A nanobody against a cyclic nucleotide-binding protein

An arginine on a helix, with oily side chains to one side and acidic loops nearby, was the landmark of this site. It belonged to a cyclic nucleotide-binding protein from unclassified Nitrosomonadales, possibly a single domain of it. Everything we will say about structure and binding came from computer prediction, with nothing measured.

Here is the target: MDLVELFRHQVDLQTVPAGQVLFKEGERGNFMYVLMSGTAEIIIHNRVMETAVAGTIVGEMAIIDDNARSATVVAKSDCKFLPIERERFNFLVQRKPEFALHVMRVMVDRLRRTDAAL

And here is the starting nanobody: QVQLQESGGGLVQPGGSLRLSCSASGSSFTIVKMGWYRQALGKQRELVANIYSSGSTNYIDSVKGRFTISRDNAKNMVYLQMNSLKPEDTAVYFCNAIAYDTDEPFTSYAYWGQGTQVTVSS

The two are predicted to dock like this:
């Protein structure tokens, strides 16, 4: 699923300059994000676990289980993120159930990567 | 679709106060963010303040401590309390909303009111 194409008509993108933090591990948050442009790093316990590119989802766990951020996300280049709060996430799933399957696949891939690094 | 209606503008002396109001109406929409922009004569429209549905706010530096944005989510209202007004605050003030159609949640739109004049003059 190409999320950049799916969300191509947005007027509320959050700009995060290179070197700046979108959110930190341990923070509370009510948004997940889609990286629309630029590159970022996903960091857990001071280790870079993933380089995020356009179309990457971050912060999805906080939407699903309402817990603190499990990772830090830092912009490597100037980034634009689409913030998605829980209510909008629910409408996205209702309108296009394939979106939920895509989020599940992202979570499975991250779980398998975390298992492999332990 | 969202329709925005501003009220509360007027003429006030320096140091005075005004409260702007903006109502949002329509069907099948969820508002992500509301805010106020202003446009002085011969200038480009500039942000004044935003408020998210979560209650998070953002202000430009020139109004911090003087202006307060607030929101009544039940009524779909946003307010701008403007205290200690200065002549340089003179402008047309526009209400803005960012919203998505609950039936089409993959796209968001900006909506604008018609504006309300604020004039700060002795």
């Amino acid at each position: 699923m190409d999320l950049v194409e799916l969300f191509r008509h947005q007027v509320d993108l959050q700009t995060v300059p290179a070197g700046q933090v979108l959110f930190k591990e341990g923070e509370r948050g009510n948004f997940m994000y889609v990286l629309m442009s630029g590159t970022a790093e996903i960091i857990i316990h001071n280790r870079v676990m993933e380089t995020a590119v356009a179309g990457t989802i971050v912060g999805e766990m906080a939407i699903i289980d309402d817990n603190a951020r499990s990772a830090t996300v830092v912009a490597k280049s100037d980034c634009k993120f689409l913030p998605i709060e829980r209510e909008r996430f629910n409408f996205l799933v209702q309108r296009k159930p394939e979106f939920a399957l895509h989020v599940m696949r992202v979570m499975v891939d991250r779980l398998r990567r975390t298992d492999a690094a332990l | 679709q969202v329709q925005l209606q501003e009220s509360g503008g007027g003429l006030v002396q320096p140091g005075g106060s005004l409260r702007l109001s903006c109502s949002a109406s329509g069907s099948s929409f969820t508002i992500v963010k509301m805010g106020w922009y202003r446009q002085a004569l011969g200038k480009q429209r500039e942000l004044v303040a935003n408020i998210y549905s979560s209650g998070s706010t953002n202000y430009i530096d020139s109004v911090k401590g003087r202006f307060t944005i607030s929101r009544d989510n039940a009524k779909n209202m946003v307010y701008l309390q403007m205290n200690s007004l200065k002549p340089e605050d003179t402008a047309v003030y526009f209400c803005n909303a960012i919203a998505y159609d609950t039936d089409e949640p993959f796209t968001s739109y900006a909506y604008w009111g018609q504006g309300t004049q604020v004039t700060v003059s002795s």

We number each chain sequentially, without an antibody numbering scheme. That arginine was the target's R88. The binder's CDR3 lay across it, the neighboring F91, L92 and R95, and the target loop from H9 to D12. Each mutant was built on the best design so far, the incumbent, and compared with it. Mutations always refer to the binder.

K33R+F106L probably left the binder holding the target less tightly. In CDR1, lysine had formed a salt bridge with the target's D12, while arginine found no lasting partner. In CDR3, leucine still met the target's L6, F7 and L92, but fell short of R95 and K96, which phenylalanine had reached. Either loss could have mattered.

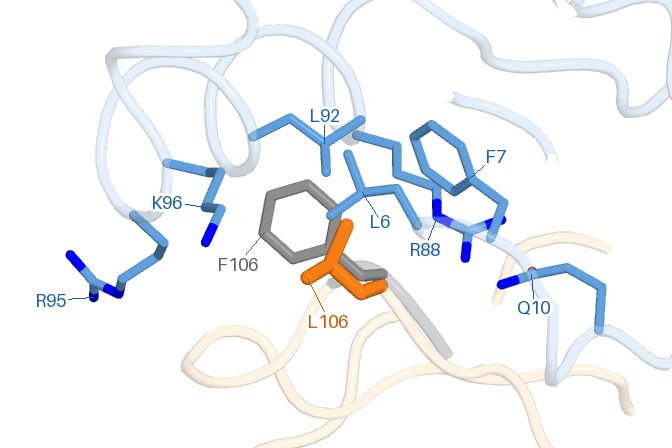
F106L beside target L6, F7, L92, R95 and K96, with the old side chain gray, the new one orange and target residues blue. Only one of the repeated predictions is pictured each time, with dashes for its possible hydrogen bonds; only those that persist from model to model count as bonds in the text.

By the model's reckoning, E104Y+S108Y was a far weaker binder than the incumbent. The glutamate had been free of the target, but the serine had hydrogen-bonded to the target's H9, Q10 and V11. The mutant could not be placed reliably, so crowding by tyrosine at 108 was only a guess.

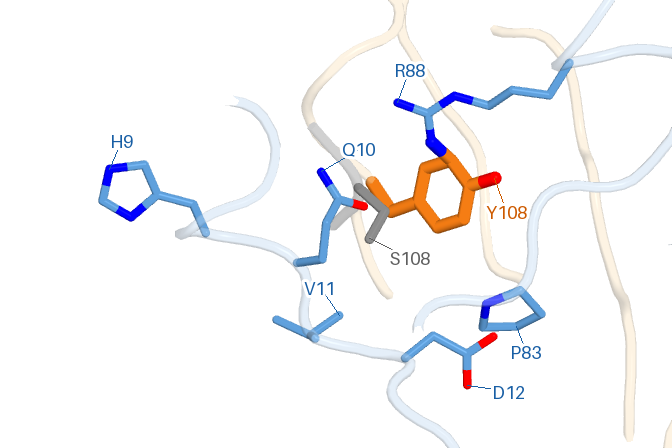
S108Y near target H9, Q10, V11 and D12.

In this model, I98P+E104N appeared to leave the binder worse at binding. Isoleucine had rested against the target's V11 and D12, whereas proline only grazed V11. Position 104 stayed unengaged, and the binder's Y100 lost its hydrogen bond to the target's R88 backbone. Proline may have distorted the base of CDR3.

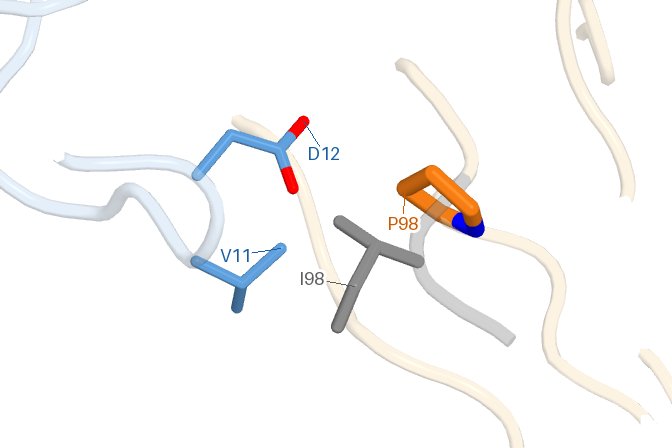
I98P near target V11 and D12.

Next, Y100L+P105E: a much worse predicted binder. Leucine kept contact with the target's R88 and F91 but lost tyrosine's hydrogen bond. Glutamate gave up proline's contact with the target's L92 and its backbone bond to R88. A flexible, charged residue plausibly suited this oily patch poorly.

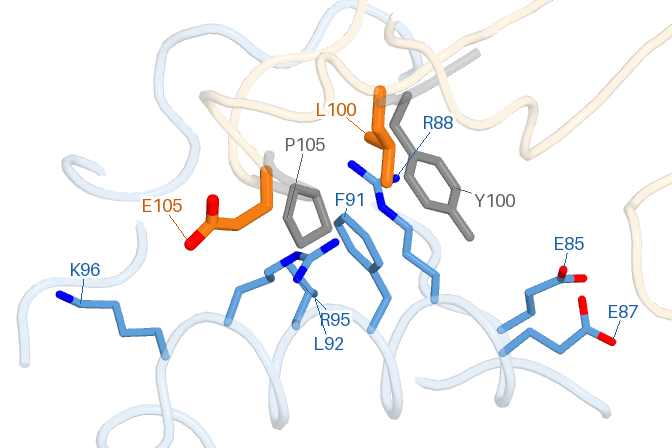
P105E and Y100L near target R88, F91, L92 and R95.

T30Y+S108I appeared highly detrimental to predicted binding. The CDR1 threonine had only brushed the target's E87 and F91, while isoleucine removed the hydrogen-bonding hydroxyl at 108. No trustworthy complex emerged to show which mattered.

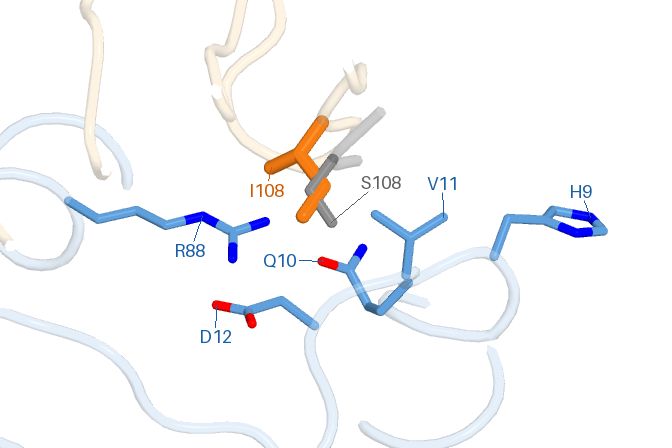
S108I near target H9, Q10, V11 and D12.

With S53R+T107S, predicted binding improved, and this mutant became the incumbent. Serine 53 in CDR2 had been idle, but arginine formed salt bridges with the target's E85 and E87. Position 107 leaned on the target's H9 as before, making the new charge pairing the likelier explanation.

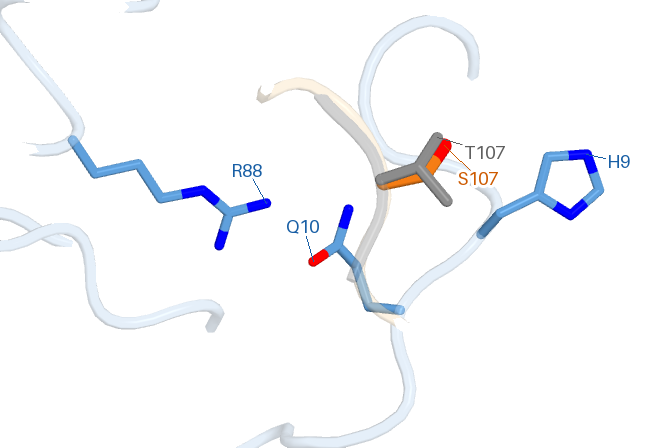
T107S near target H9, Q10 and R88.

F106L+Y109F probably left the binder attached far less tightly. Phenylalanine 106 had sat among the target's L6, L92, R95 and K96, while tyrosine 109 had hardly met V11. The new arrangement was too uncertain to read, but both mutants with leucine at 106 had now fared worse, hinting that the ring mattered.

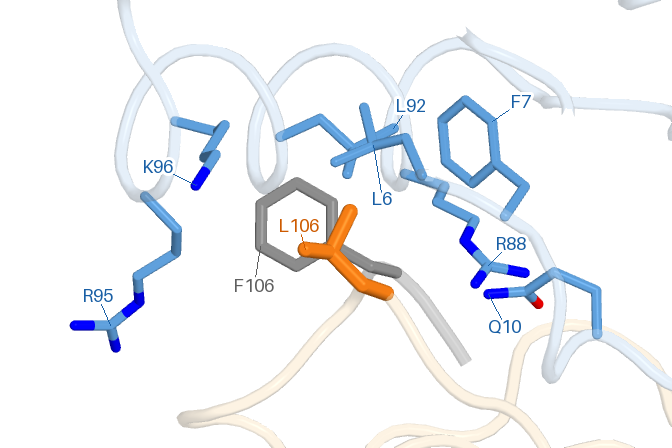
F106L near target L6, F7, L92, R95 and K96.

As the model had it, R53N+S107W was a weaker binder than the incumbent. Asparagine traded the salt bridges for a hydrogen bond to the target's E87. Tryptophan added contacts with the target's L6 and R8, but the binder's F106 slipped off R95. The extra surface apparently did not cover the losses.

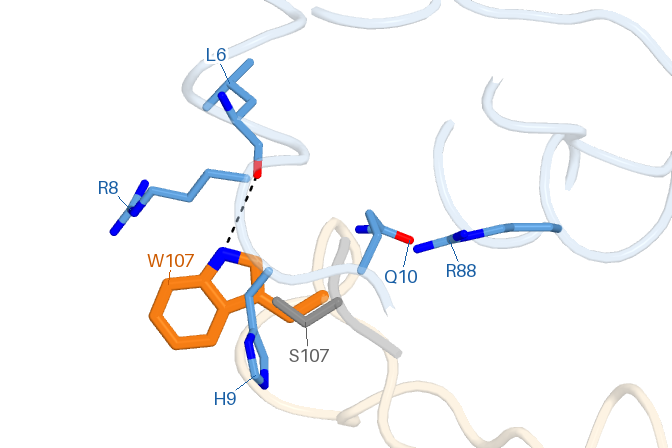
S107W near target L6, R8 and H9.

In this model, I98Y+A110K seemed to leave a poorer binder. Tyrosine kept the target's D12 but let go of V11, which lysine now met more fully than alanine had. The binder's R53 also lost its bridge to the target's E85. Extra bulk at the base of CDR3 may have shifted the fit.

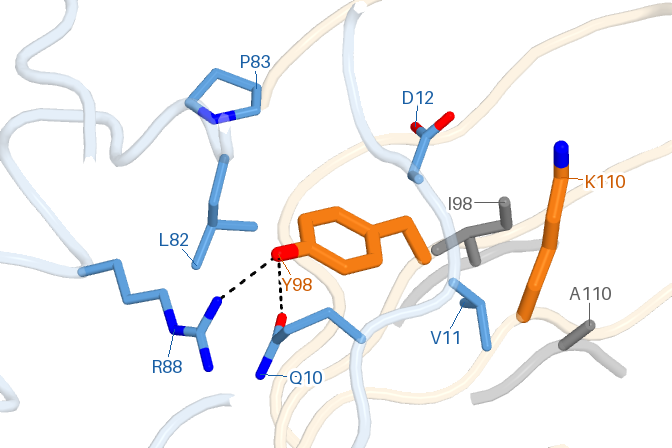
I98Y and A110K near target V11 and D12.

Then Y100F+S108D: a better predicted binder, and our new incumbent. Phenylalanine met the target's R88 and F91, where tyrosine had by then met only R88. Aspartate kept serine's bonds to the target backbone at H9 and V11, added one at D12, and formed a salt bridge with R88. A short acid seemed well matched to this polar spot, although the two mutations shared the credit.

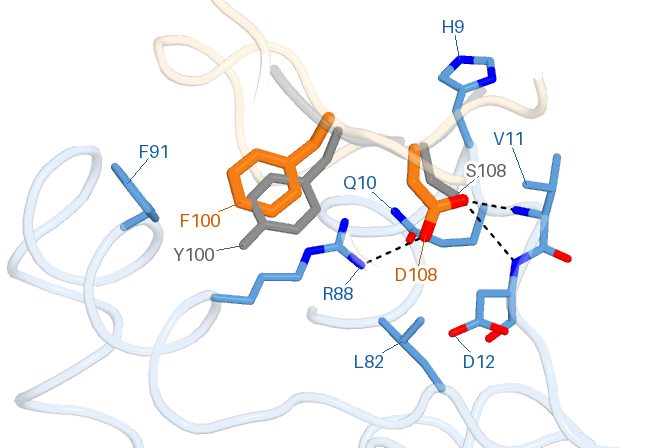
S108D and Y100F near target H9, V11, D12, R88 and F91.

V32P+R53A appeared detrimental to binding in the prediction. Position 32 in CDR1 was peripheral before and after. Alanine abandoned arginine's salt bridge to the target's E87 and backbone bond to E85, and its CDR2 neighbors lost E85 too. That general loosening probably contributed.

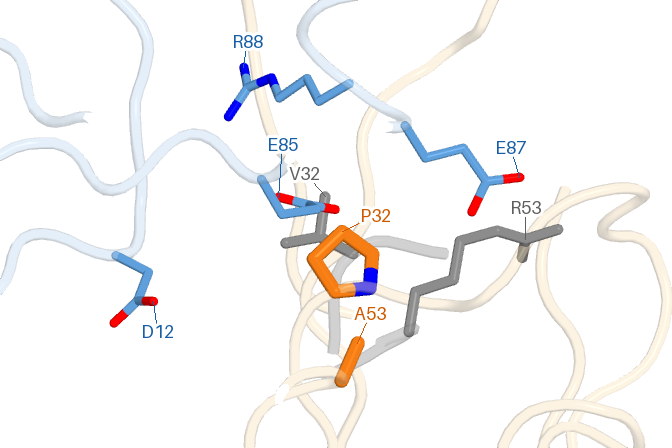
R53A and V32P near target D12, E85 and E87.

With V32I+Y52K, computed binding held about steady, and the incumbent stayed. Isoleucine remained peripheral. Lysine gave up tyrosine's hydrogen bond to the target's D12 and its contacts with F31 and E85. The binder's R53 regained its bridge to E85, perhaps compensating.

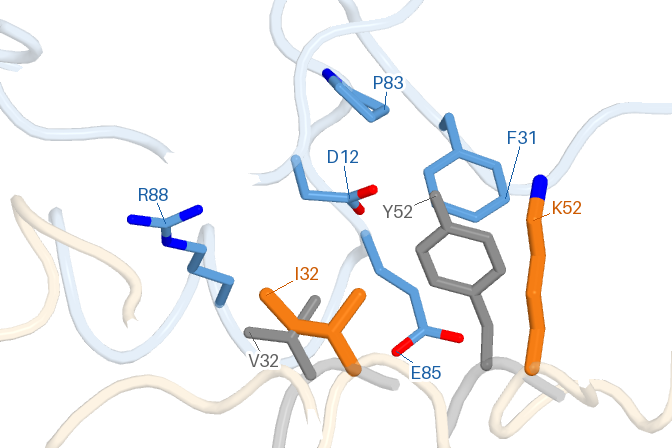
Y52K and V32I near target D12, F31 and E85.

P105M+D108H probably left the binder with a far looser hold. It removed both the rigid proline against the target's F91, L92 and R95 and the acid paired with R88. The model found no convincing placement, so we could not divide the blame.

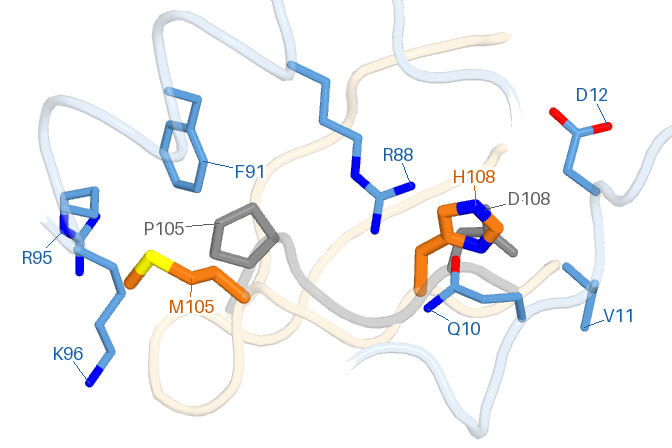
D108H and P105M near target D12, R88, F91 and R95.

By the model's reckoning, R53Q+A110G was about as good as the incumbent, which we kept. Glutamine lost the bridge to the target's E87 and only skimmed E85, while position 110 stayed at the fringe of V11. The contacts did not explain this tolerance, which warned us against calling arginine essential.

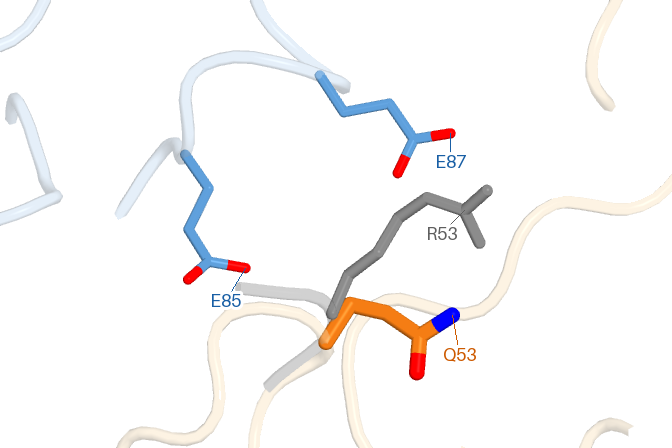
R53Q near target E85 and E87.

In this model, I98G+D103N appeared to make the binder worse. Asparagine preserved the backbone bond to the target's R95. Glycine lost the target's D12 and scarcely reached V11, and the binder's Y52 lost several contacts. Removing the side chain at 98 may have left a gap.

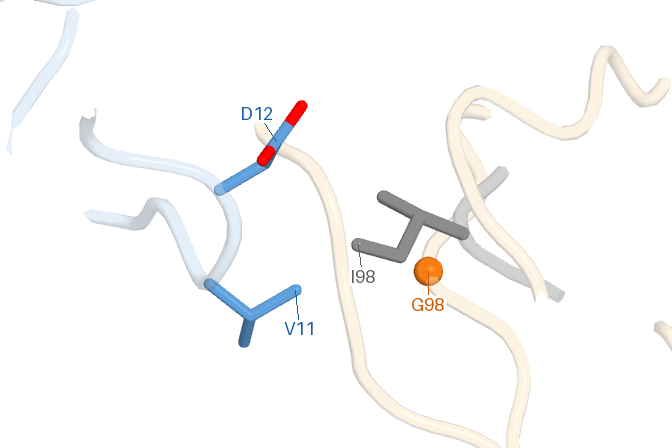
I98G near target V11 and D12.

Now T30S+I98V: a better binder by prediction, carried forward as the incumbent. Threonine had just grazed the target's F91, whereas serine hydrogen-bonded to E87. Valine kept the target's V11 and released D12, against which the binder's K33 now settled. A compact branched side chain seemed to suit 98, though serine's bond might equally have explained the gain.

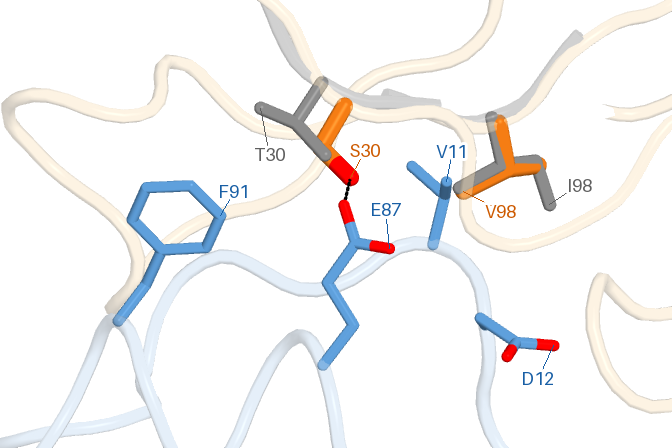
I98V and T30S near target V11, D12, E87 and F91.

S54R+F100V appeared harmful to modelled binding. Serine had touched the target's N30, and arginine instead bridged to E87 but came close to the like-charged R86. Valine still met the target's R88 and F91, yet the binder's D108 lost its bond to the D12 backbone. Repulsion or the missing ring could have been responsible.

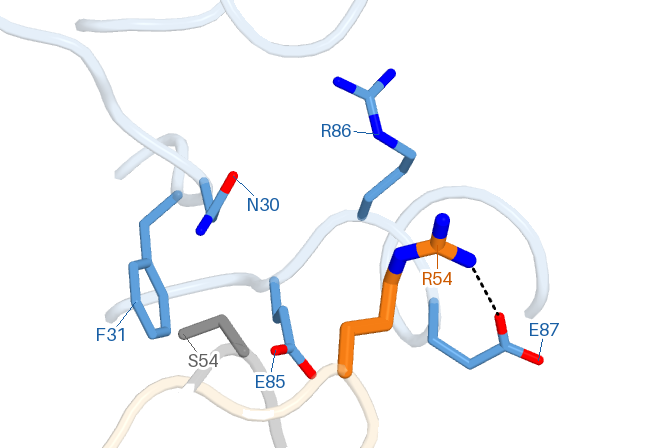
S54R near target N30, E85, R86 and E87.

With Y52W+Y109N, predicted binding weakened sharply. Tryptophan kept the target's F31 but lost tyrosine's contacts with D12 and P83, while 109 remained marginal. Since lysine at 52 had been tolerated, lost contacts alone seemed insufficient. Tryptophan's bulk, or a structural role for tyrosine 109, might have mattered.

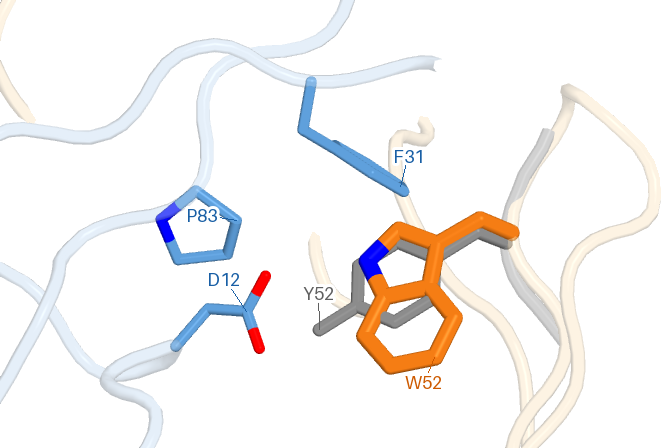
Y52W near target D12, F31 and P83.

S54P+D108Y probably left the binder gripping much less tightly. Proline kept the target's N30 and added F31. Tyrosine lay against the target's Q10, D12 and R88, but aspartate's backbone bonds and salt bridge were gone. As with the other large replacements at 108, bulk seemed a poor substitute for polar bonds.

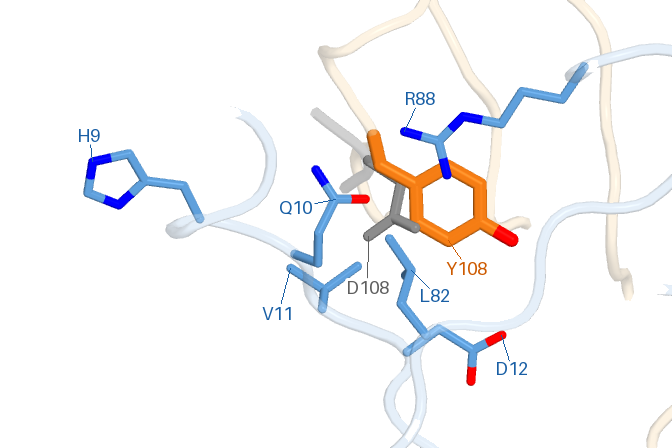
D108Y near target H9, Q10, V11, D12 and R88.

The best design therefore carried T30S+S53R+I98V+Y100F+T107S+S108D. It was predicted to bind far better than the start, with a confidently modelled interface.

Here is its sequence: QVQLQESGGGLVQPGGSLRLSCSASGSSFSIVKMGWYRQALGKQRELVANIYRSGSTNYIDSVKGRFTISRDNAKNMVYLQMNSLKPEDTAVYFCNAVAFDTDEPFSDYAYWGQGTQVTVSS

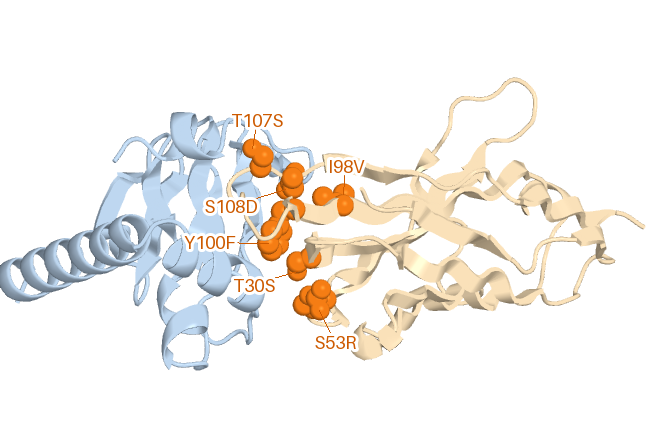
The final complex, with the target pale blue, the binder pale orange and side chains that differ from the start as orange spheres.

So what did this target want? The predictions favored a CDR3 with F100, P105 and F106 covering the target's oily surface around F91, L92, L6 and F7. They favored a short polar residue at binder position 108, best of all aspartate, bonding to the target's H9 to D12 backbone and pairing with R88. At binder position 98, they favored valine or isoleucine against the target's V11.

Around that core, the favored binder offered K33 and Y52 to the target's D12, R53 to E85 and E87, and S30 to E87, although positions 52 and 53 allowed some latitude. The predictions argued against bulk at 108, against proline, glycine or tyrosine at 98, and against replacing the proline at 105 or the rings at 100 and 106 with nonaromatic chains. Since mutations always came in pairs, each of these preferences remained an inference.